A phenylalanine sits in a loop of our target, right beside an aspartate, offering a binder an aromatic ring and a negative charge side by side. The target is a bacterial cysteine-rich CPCC domain-containing protein, or possibly one domain of it, and the binder is a nanobody. Every structure here is a model, so every effect on binding is a prediction rather than a measurement.

Here is the target: MQQAICPCCRFPTLEKRGNDDICKVCKWQDDGQDDPHADEVWGGPNFDYSLTEARKNFKTYRIMFRESDREN

And here is the starting nanobody: QVQLVESGGGSVQAGGSLRLSCAASGVTLSNYNIGWFRQAPGKQREFVAAIRSTDGNTYYADSVKGRFTITRDNAKNTMYLQMDSLKPEDTAVYYCNAVRVLKSGPLYNYWGQGTQVTVSS

The two are predicted to dock like this:
């Protein structure tokens, strides 16, 4: 069974692209966004995040979310 | 144990209205990013609407903006989806979803069982 690559963290964590499943690594809820649309804010299950911001957060925090969107 | 239970689905003529409910137990919904998703036969699941827990802001898919309204009643621990001006393309199973992310990384992700909405022309 072949898994799809999460566009945020680039690990093979999704059953398929564009099905709103949550990546277990970076927590991106995959609405199908990818390049070349990474800089866009789609306003779906990832709220006001672009994929570019999610990727940057993953590099820094190992999760797509800003600190303000995570609870203790 | 955590349970999300959808209700309010059914059949309606195009142009009509329905109100879906998602009653939660075992969690306090105001602590969760909450939302509605739908899946029509032969299609992938798609986003409909959500409320972000940290600021209460609402988000809608372009296909439902102006027709659907998501709300939450914290006293009843229930969220709602008011669906107006229904179209046949809104026919789908509707699911509620609750997601909570902690600073340390654990994810709580809960889905309801789904409720069928059928819109006939």

We number straight along each chain, without an antibody scheme. That phenylalanine is the target's Phe47, and the binder's Asn33, Arg52 and Tyr59 gather around it. The binder's framework lies against the target's Lys16 to Asp21, while CDR3 reaches from the target's Ile22 to its tail at Glu71.

We begin with R52Y, in CDR2. The binder's Arg52 rests on the target's Phe47 and forms salt bridges with Asp48 and Asp69, though it also lies near the like-charged Arg66. The mutation is predicted to be very harmful, leaving no reliable model of the complex. A tyrosine ring probably cannot replace a positive charge between two carboxylates.

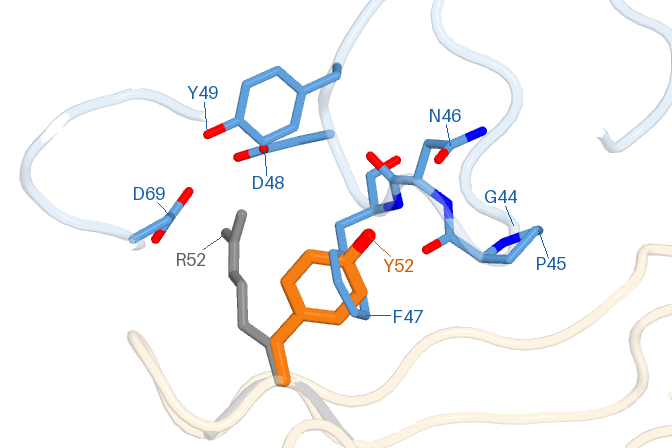
R52Y overlaid on the earlier pose near the target's Phe47, Asp48 and Asp69, with the old side chain gray, the new one orange and target residues blue. Here and below, any dashes link polar atoms that lie close in one sampled model; the text goes by what most predictions agree on, which may be fewer bonds.

The next step combines R52Y with V99G and N109T, at two CDR3 residues that lean on the target's Ile22. Binding is predicted to be severely impaired, again with no dependable pose. Since R52Y does that alone, we learn little about its companions.

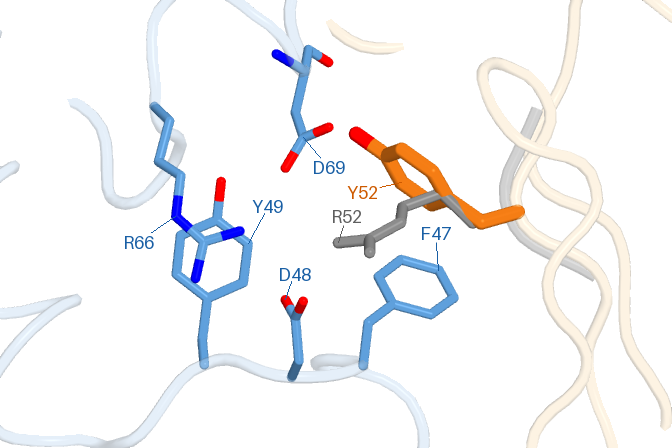
R52Y overlaid on the earlier pose, with the target's Phe47, Asp48, Arg66 and Asp69.

Now take S53N and L107Y. The binder's Ser53 has no lasting contact, while Leu107 lies against the target's Ile22 and Lys27. The pair is predicted to be harmful. Asn53 stays unengaged, and the nanobody docks differently, with Tyr107 touching Ile22, Gln29 and Pro45 and hydrogen bonding to the Lys27 backbone. The larger ring may not fit the original arrangement.

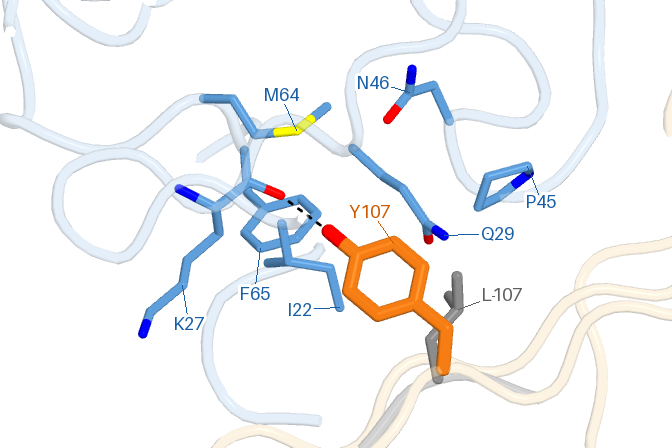
L107Y with the old binder overlaid on the new pose, near the target's Ile22, Lys27, Gln29 and Pro45.

Next come T54L, G105K and N109W. The binder's Thr54 hydrogen bonds to the target's Asp69, Gly105 grazes Lys27, and Asn109 touches Ile22. Together they are predicted to impair binding greatly, and no trustworthy pose emerges. A lost hydrogen bond, charge repulsion or added bulk could each be responsible.

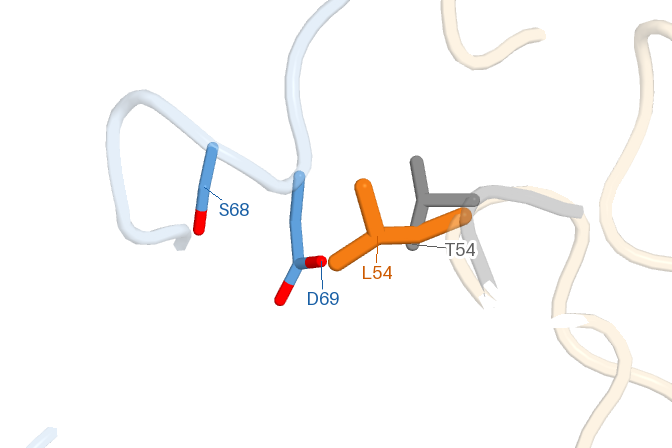
T54L overlaid on the earlier pose, beside the target's Ser68 and Asp69.

Then we try R52V, N97L and R100Y. The binder's Arg52 bridges the two target aspartates, Asn97 brushes Gln29, and Arg100 pairs with Glu71. This set is predicted to be very harmful. The complex cannot be modelled with confidence, plausibly because two positive charges have gone from an acidic surface.

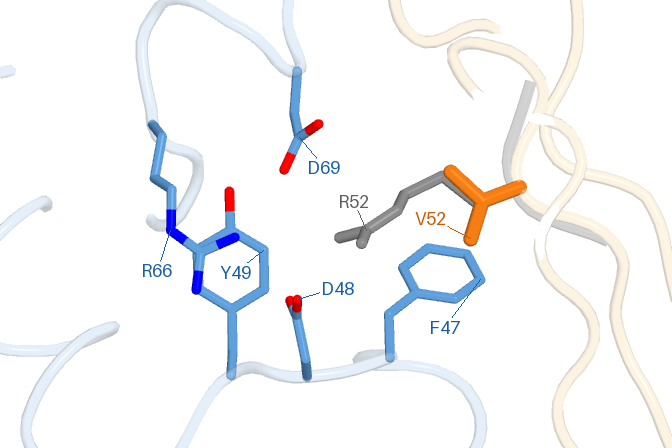
R52V overlaid on the earlier pose, among the target's Phe47, Asp48 and Asp69.

Consider K103N on its own. The binder's Lys103 touches the target's Asn72 and shares a backbone hydrogen bond with Glu71. The mutation is predicted to improve binding, and we carry it forward. Asn103 keeps that backbone bond, adds hydrogen bonds to Arg70 and Asn72, and nestles against Arg70 and Glu71. A short amide that both donates and accepts hydrogen bonds seems to suit this tail better than a long cation.

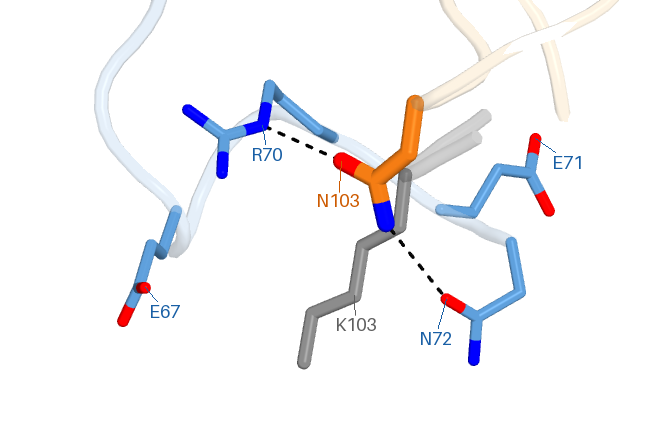
K103N beside the target's Arg70, Glu71 and Asn72.

On that design we make N31D, T54I and R100Q. The binder's Asn31 skims the target's Glu71, Thr54 bonds to Asp69, and Arg100 holds its salt bridge with Glu71. The prediction is that binding is badly impaired. All three new residues merely graze the target, and the binder's Val101 loses its backbone bond to Glu71. Giving up two polar links while adding an acid probably loosens the hold on the tail.

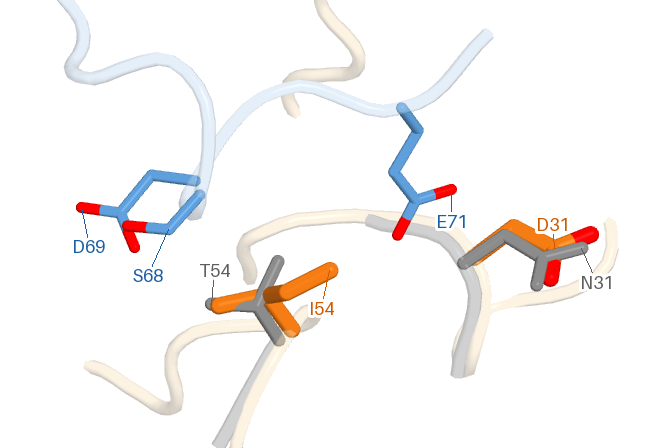
T54I and N31D with the target's Ser68, Asp69 and Glu71.

The following step pairs N31Y with L102F. The binder's Asn31 only skims the target's Glu71, whereas Leu102 rests against it. These mutations are predicted to be helpful, and both join the best design so far. Tyr31 makes no lasting contact, and Phe102 still lies on Glu71. The ring may cover it better, but the contacts do not really explain the gain or say which mutation earns it.

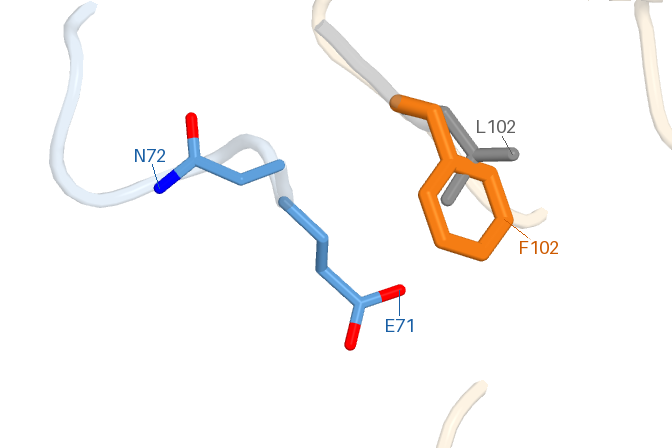
L102F beside the target's Glu71 and Asn72.

We turn to Y59R and L107M. The binder's Tyr59 lies across the target's Gly43, Phe47 and Asp48, and Leu107 touches Ile22 and Lys27. Predicted binding is sharply impaired. Both replacements keep the same neighbours, so the cause is unclear; perhaps flexible chains fill these spaces less well than a ring and a branched leucine.

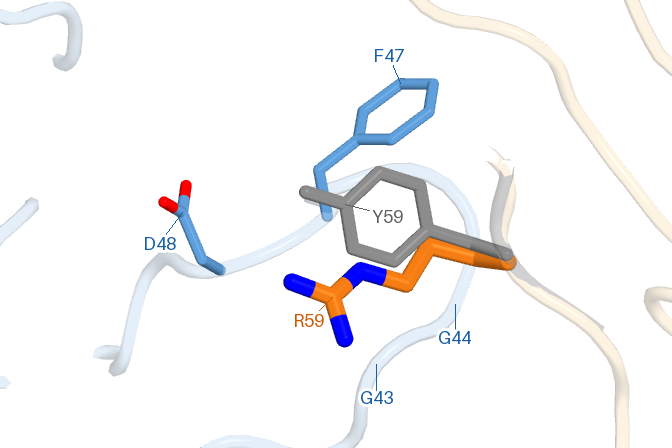
Y59R against the target's Gly43, Gly44, Phe47 and Asp48.

What about N109K, where the binder's asparagine touches the target's Ile22? It is predicted to be harmful. Lys109 still touches Ile22, so the contacts offer no explanation, though a charge beside a hydrophobic side chain may be costly.

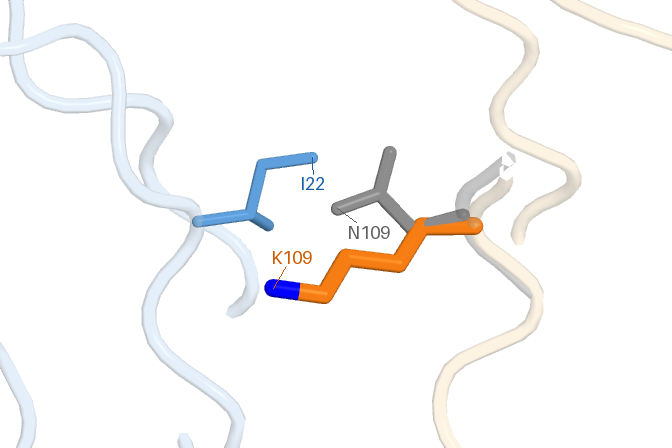
N109K beside the target's Ile22.

Now we combine I34V, R52K and G105I. The binder's Ile34 and Gly105 have no stable contacts in the best design so far, and Arg52 bridges the target's Asp48 and Asp69. The combination is predicted to be very harmful. Lys52 keeps both salt bridges, Val34 grazes Phe47 and Ile105 grazes Ile22, but the nanobody sits differently. Replacing a flexible glycine may have reshaped CDR3.

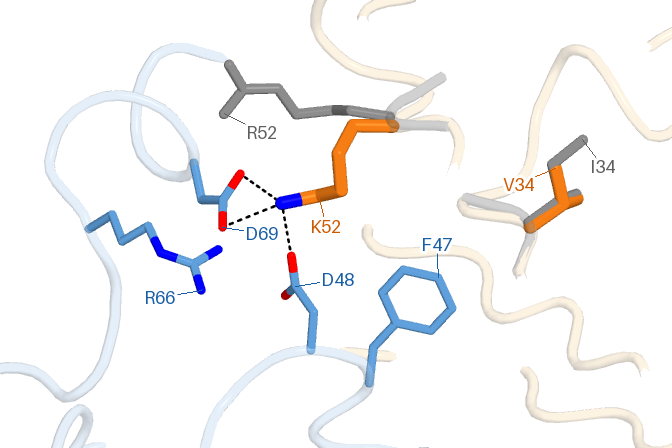
R52K and I34V with the old binder overlaid on the new pose, near the target's Phe47, Asp48 and Asp69.

Another step takes I34V and R52K with T58I, at a binder threonine that has no regular target contact. This trio is predicted to improve binding, and all three are kept. Lys52 preserves the salt bridges, while Val34 and Ile58 stay clear of the target. Elsewhere, the binder's Asn97 gains a hydrogen bond to Gln29, and its Arg45 settles against Asn19. No single mutation can take the credit, but the comparison casts suspicion on G105I in the previous step.

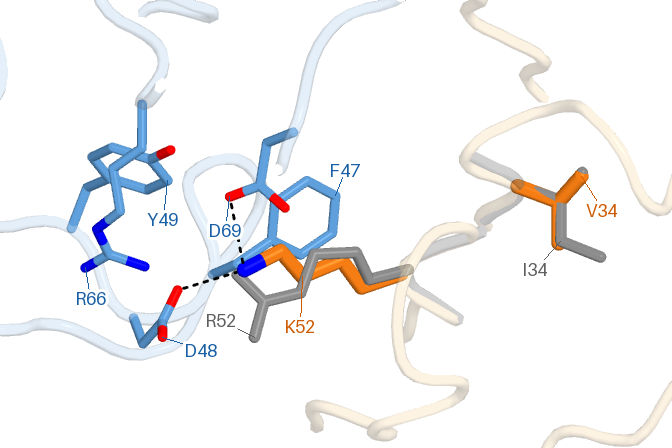
R52K and I34V with the target's Phe47, Asp48, Arg66 and Asp69.

From there we try Y59E and R100Y. The binder's Tyr59 covers the target's Gly43 and Phe47, and Arg100 pairs with Glu71. The two are predicted to impair binding heavily. Glu59 stays by the glycine loop, Tyr100 loses touch with the target, and the pose shifts at the expense of framework hydrogen bonds to Arg17 and Asn19. Adding an acid and removing a base likely both work against this acidic site.

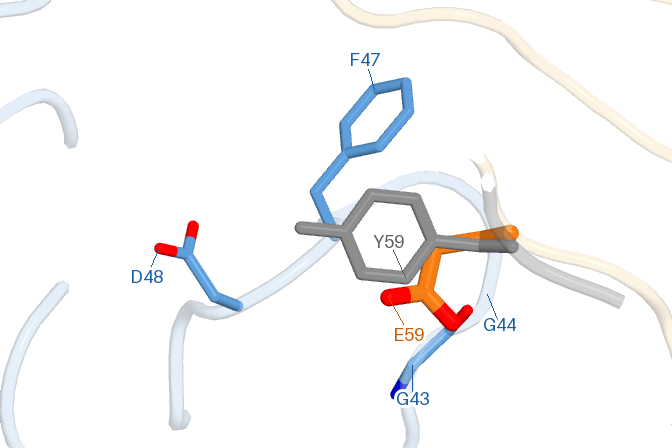
Y59E near the target's Gly43, Gly44, Phe47 and Asp48.

Next are Y31R, I51S and T54K. The binder's Tyr31 and Ile51 lightly brush the target's Glu71 and Phe47 respectively, and Thr54 bonds to Asp69. The set is predicted to be harmless but no better, so it is not carried forward. Arg31 still brushes Glu71, and Ser51 makes no lasting contact. Lys54 stays against Asp69 and bonds to the Arg70 backbone instead, which may be an even trade.

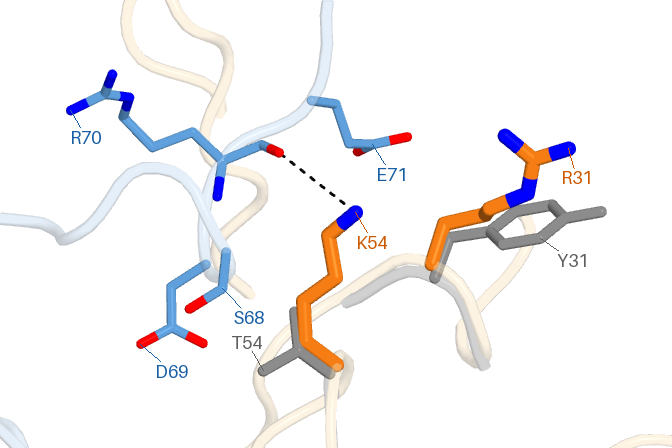
T54K and Y31R with the target's Asp69, Arg70 and Glu71.

Then come K52L and Y59I. Both binder residues rest on the target's Phe47, with Lys52 also bridging the aspartates. The change is predicted to be very harmful, and no convincing pose is found. As with tyrosine and valine at position 52, the missing charge is a likely cause, though the lost ring at 59 may contribute.

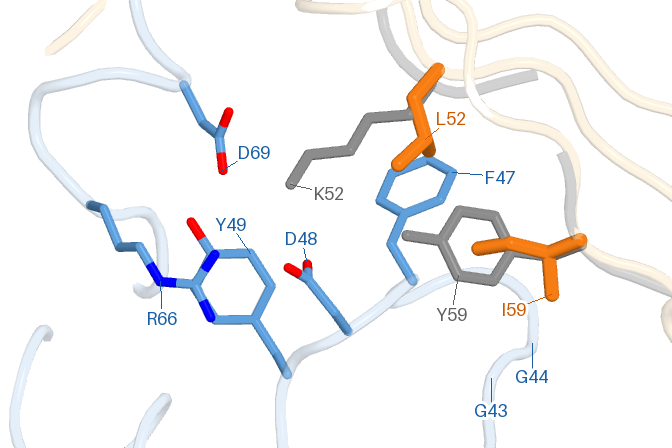
K52L and Y59I overlaid on the earlier pose, around the target's Gly43, Phe47, Asp48 and Asp69.

We also combine T54K, N97T and R100Q, at binder residues that bond to the target's Asp69, Gln29 and Glu71 respectively. Binding is predicted to be greatly impaired, with no reliable pose. Since Lys54 was tolerated in other company, the mutations at 97 and 100 are the likelier causes.

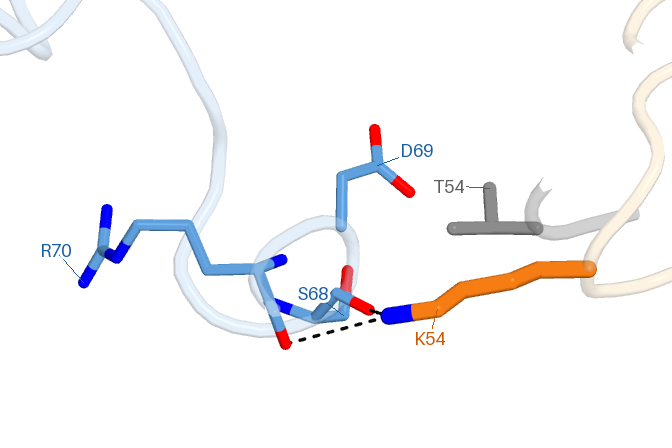
T54K beside the target's Ser68, Asp69 and Arg70.

The best design overall carries N31Y, I34V, R52K, T58I, L102F and K103N. It is predicted to bind far better than the starting nanobody, with a confidently modelled interface.

Here is its sequence: QVQLVESGGGSVQAGGSLRLSCAASGVTLSYYNVGWFRQAPGKQREFVAAIKSTDGNIYYADSVKGRFTITRDNAKNTMYLQMDSLKPEDTAVYYCNAVRVFNSGPLYNYWGQGTQVTVSS

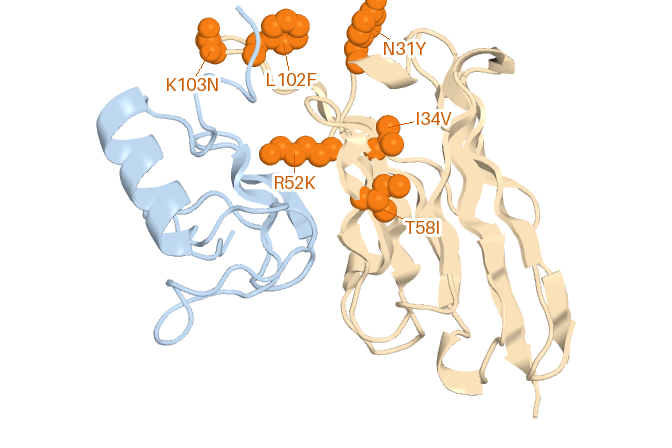
The whole final complex, with the target pale blue, the binder pale orange and side chains that differ from the start as orange spheres.

So what does this target want? The predictions favor a positive side chain at binder position 52, lysine or arginine, resting on the target's Phe47 between Asp48 and Asp69. They favor a tyrosine at 59 over the same loop and an arginine at 100 facing Glu71, although neither was changed alone. Along the target's tail, they favor a small amide at 103, backbone hydrogen bonds from 101 and 103, and a hydrophobic residue at 102, with a hydrogen-bond donor at 54.

Around the target's Ile22, the favored design keeps the binder's Val99, Leu107 and Asn109, with Asn97 reaching Gln29. The binder's framework residues Phe37, Gln44, Arg45 and Phe47 also carry the interface, but were never varied. The predictions argue against uncharged residues at 52 or 100, a lysine at 109 and, more tentatively, new acids facing the site or bulky replacements for Gly105 and Leu107.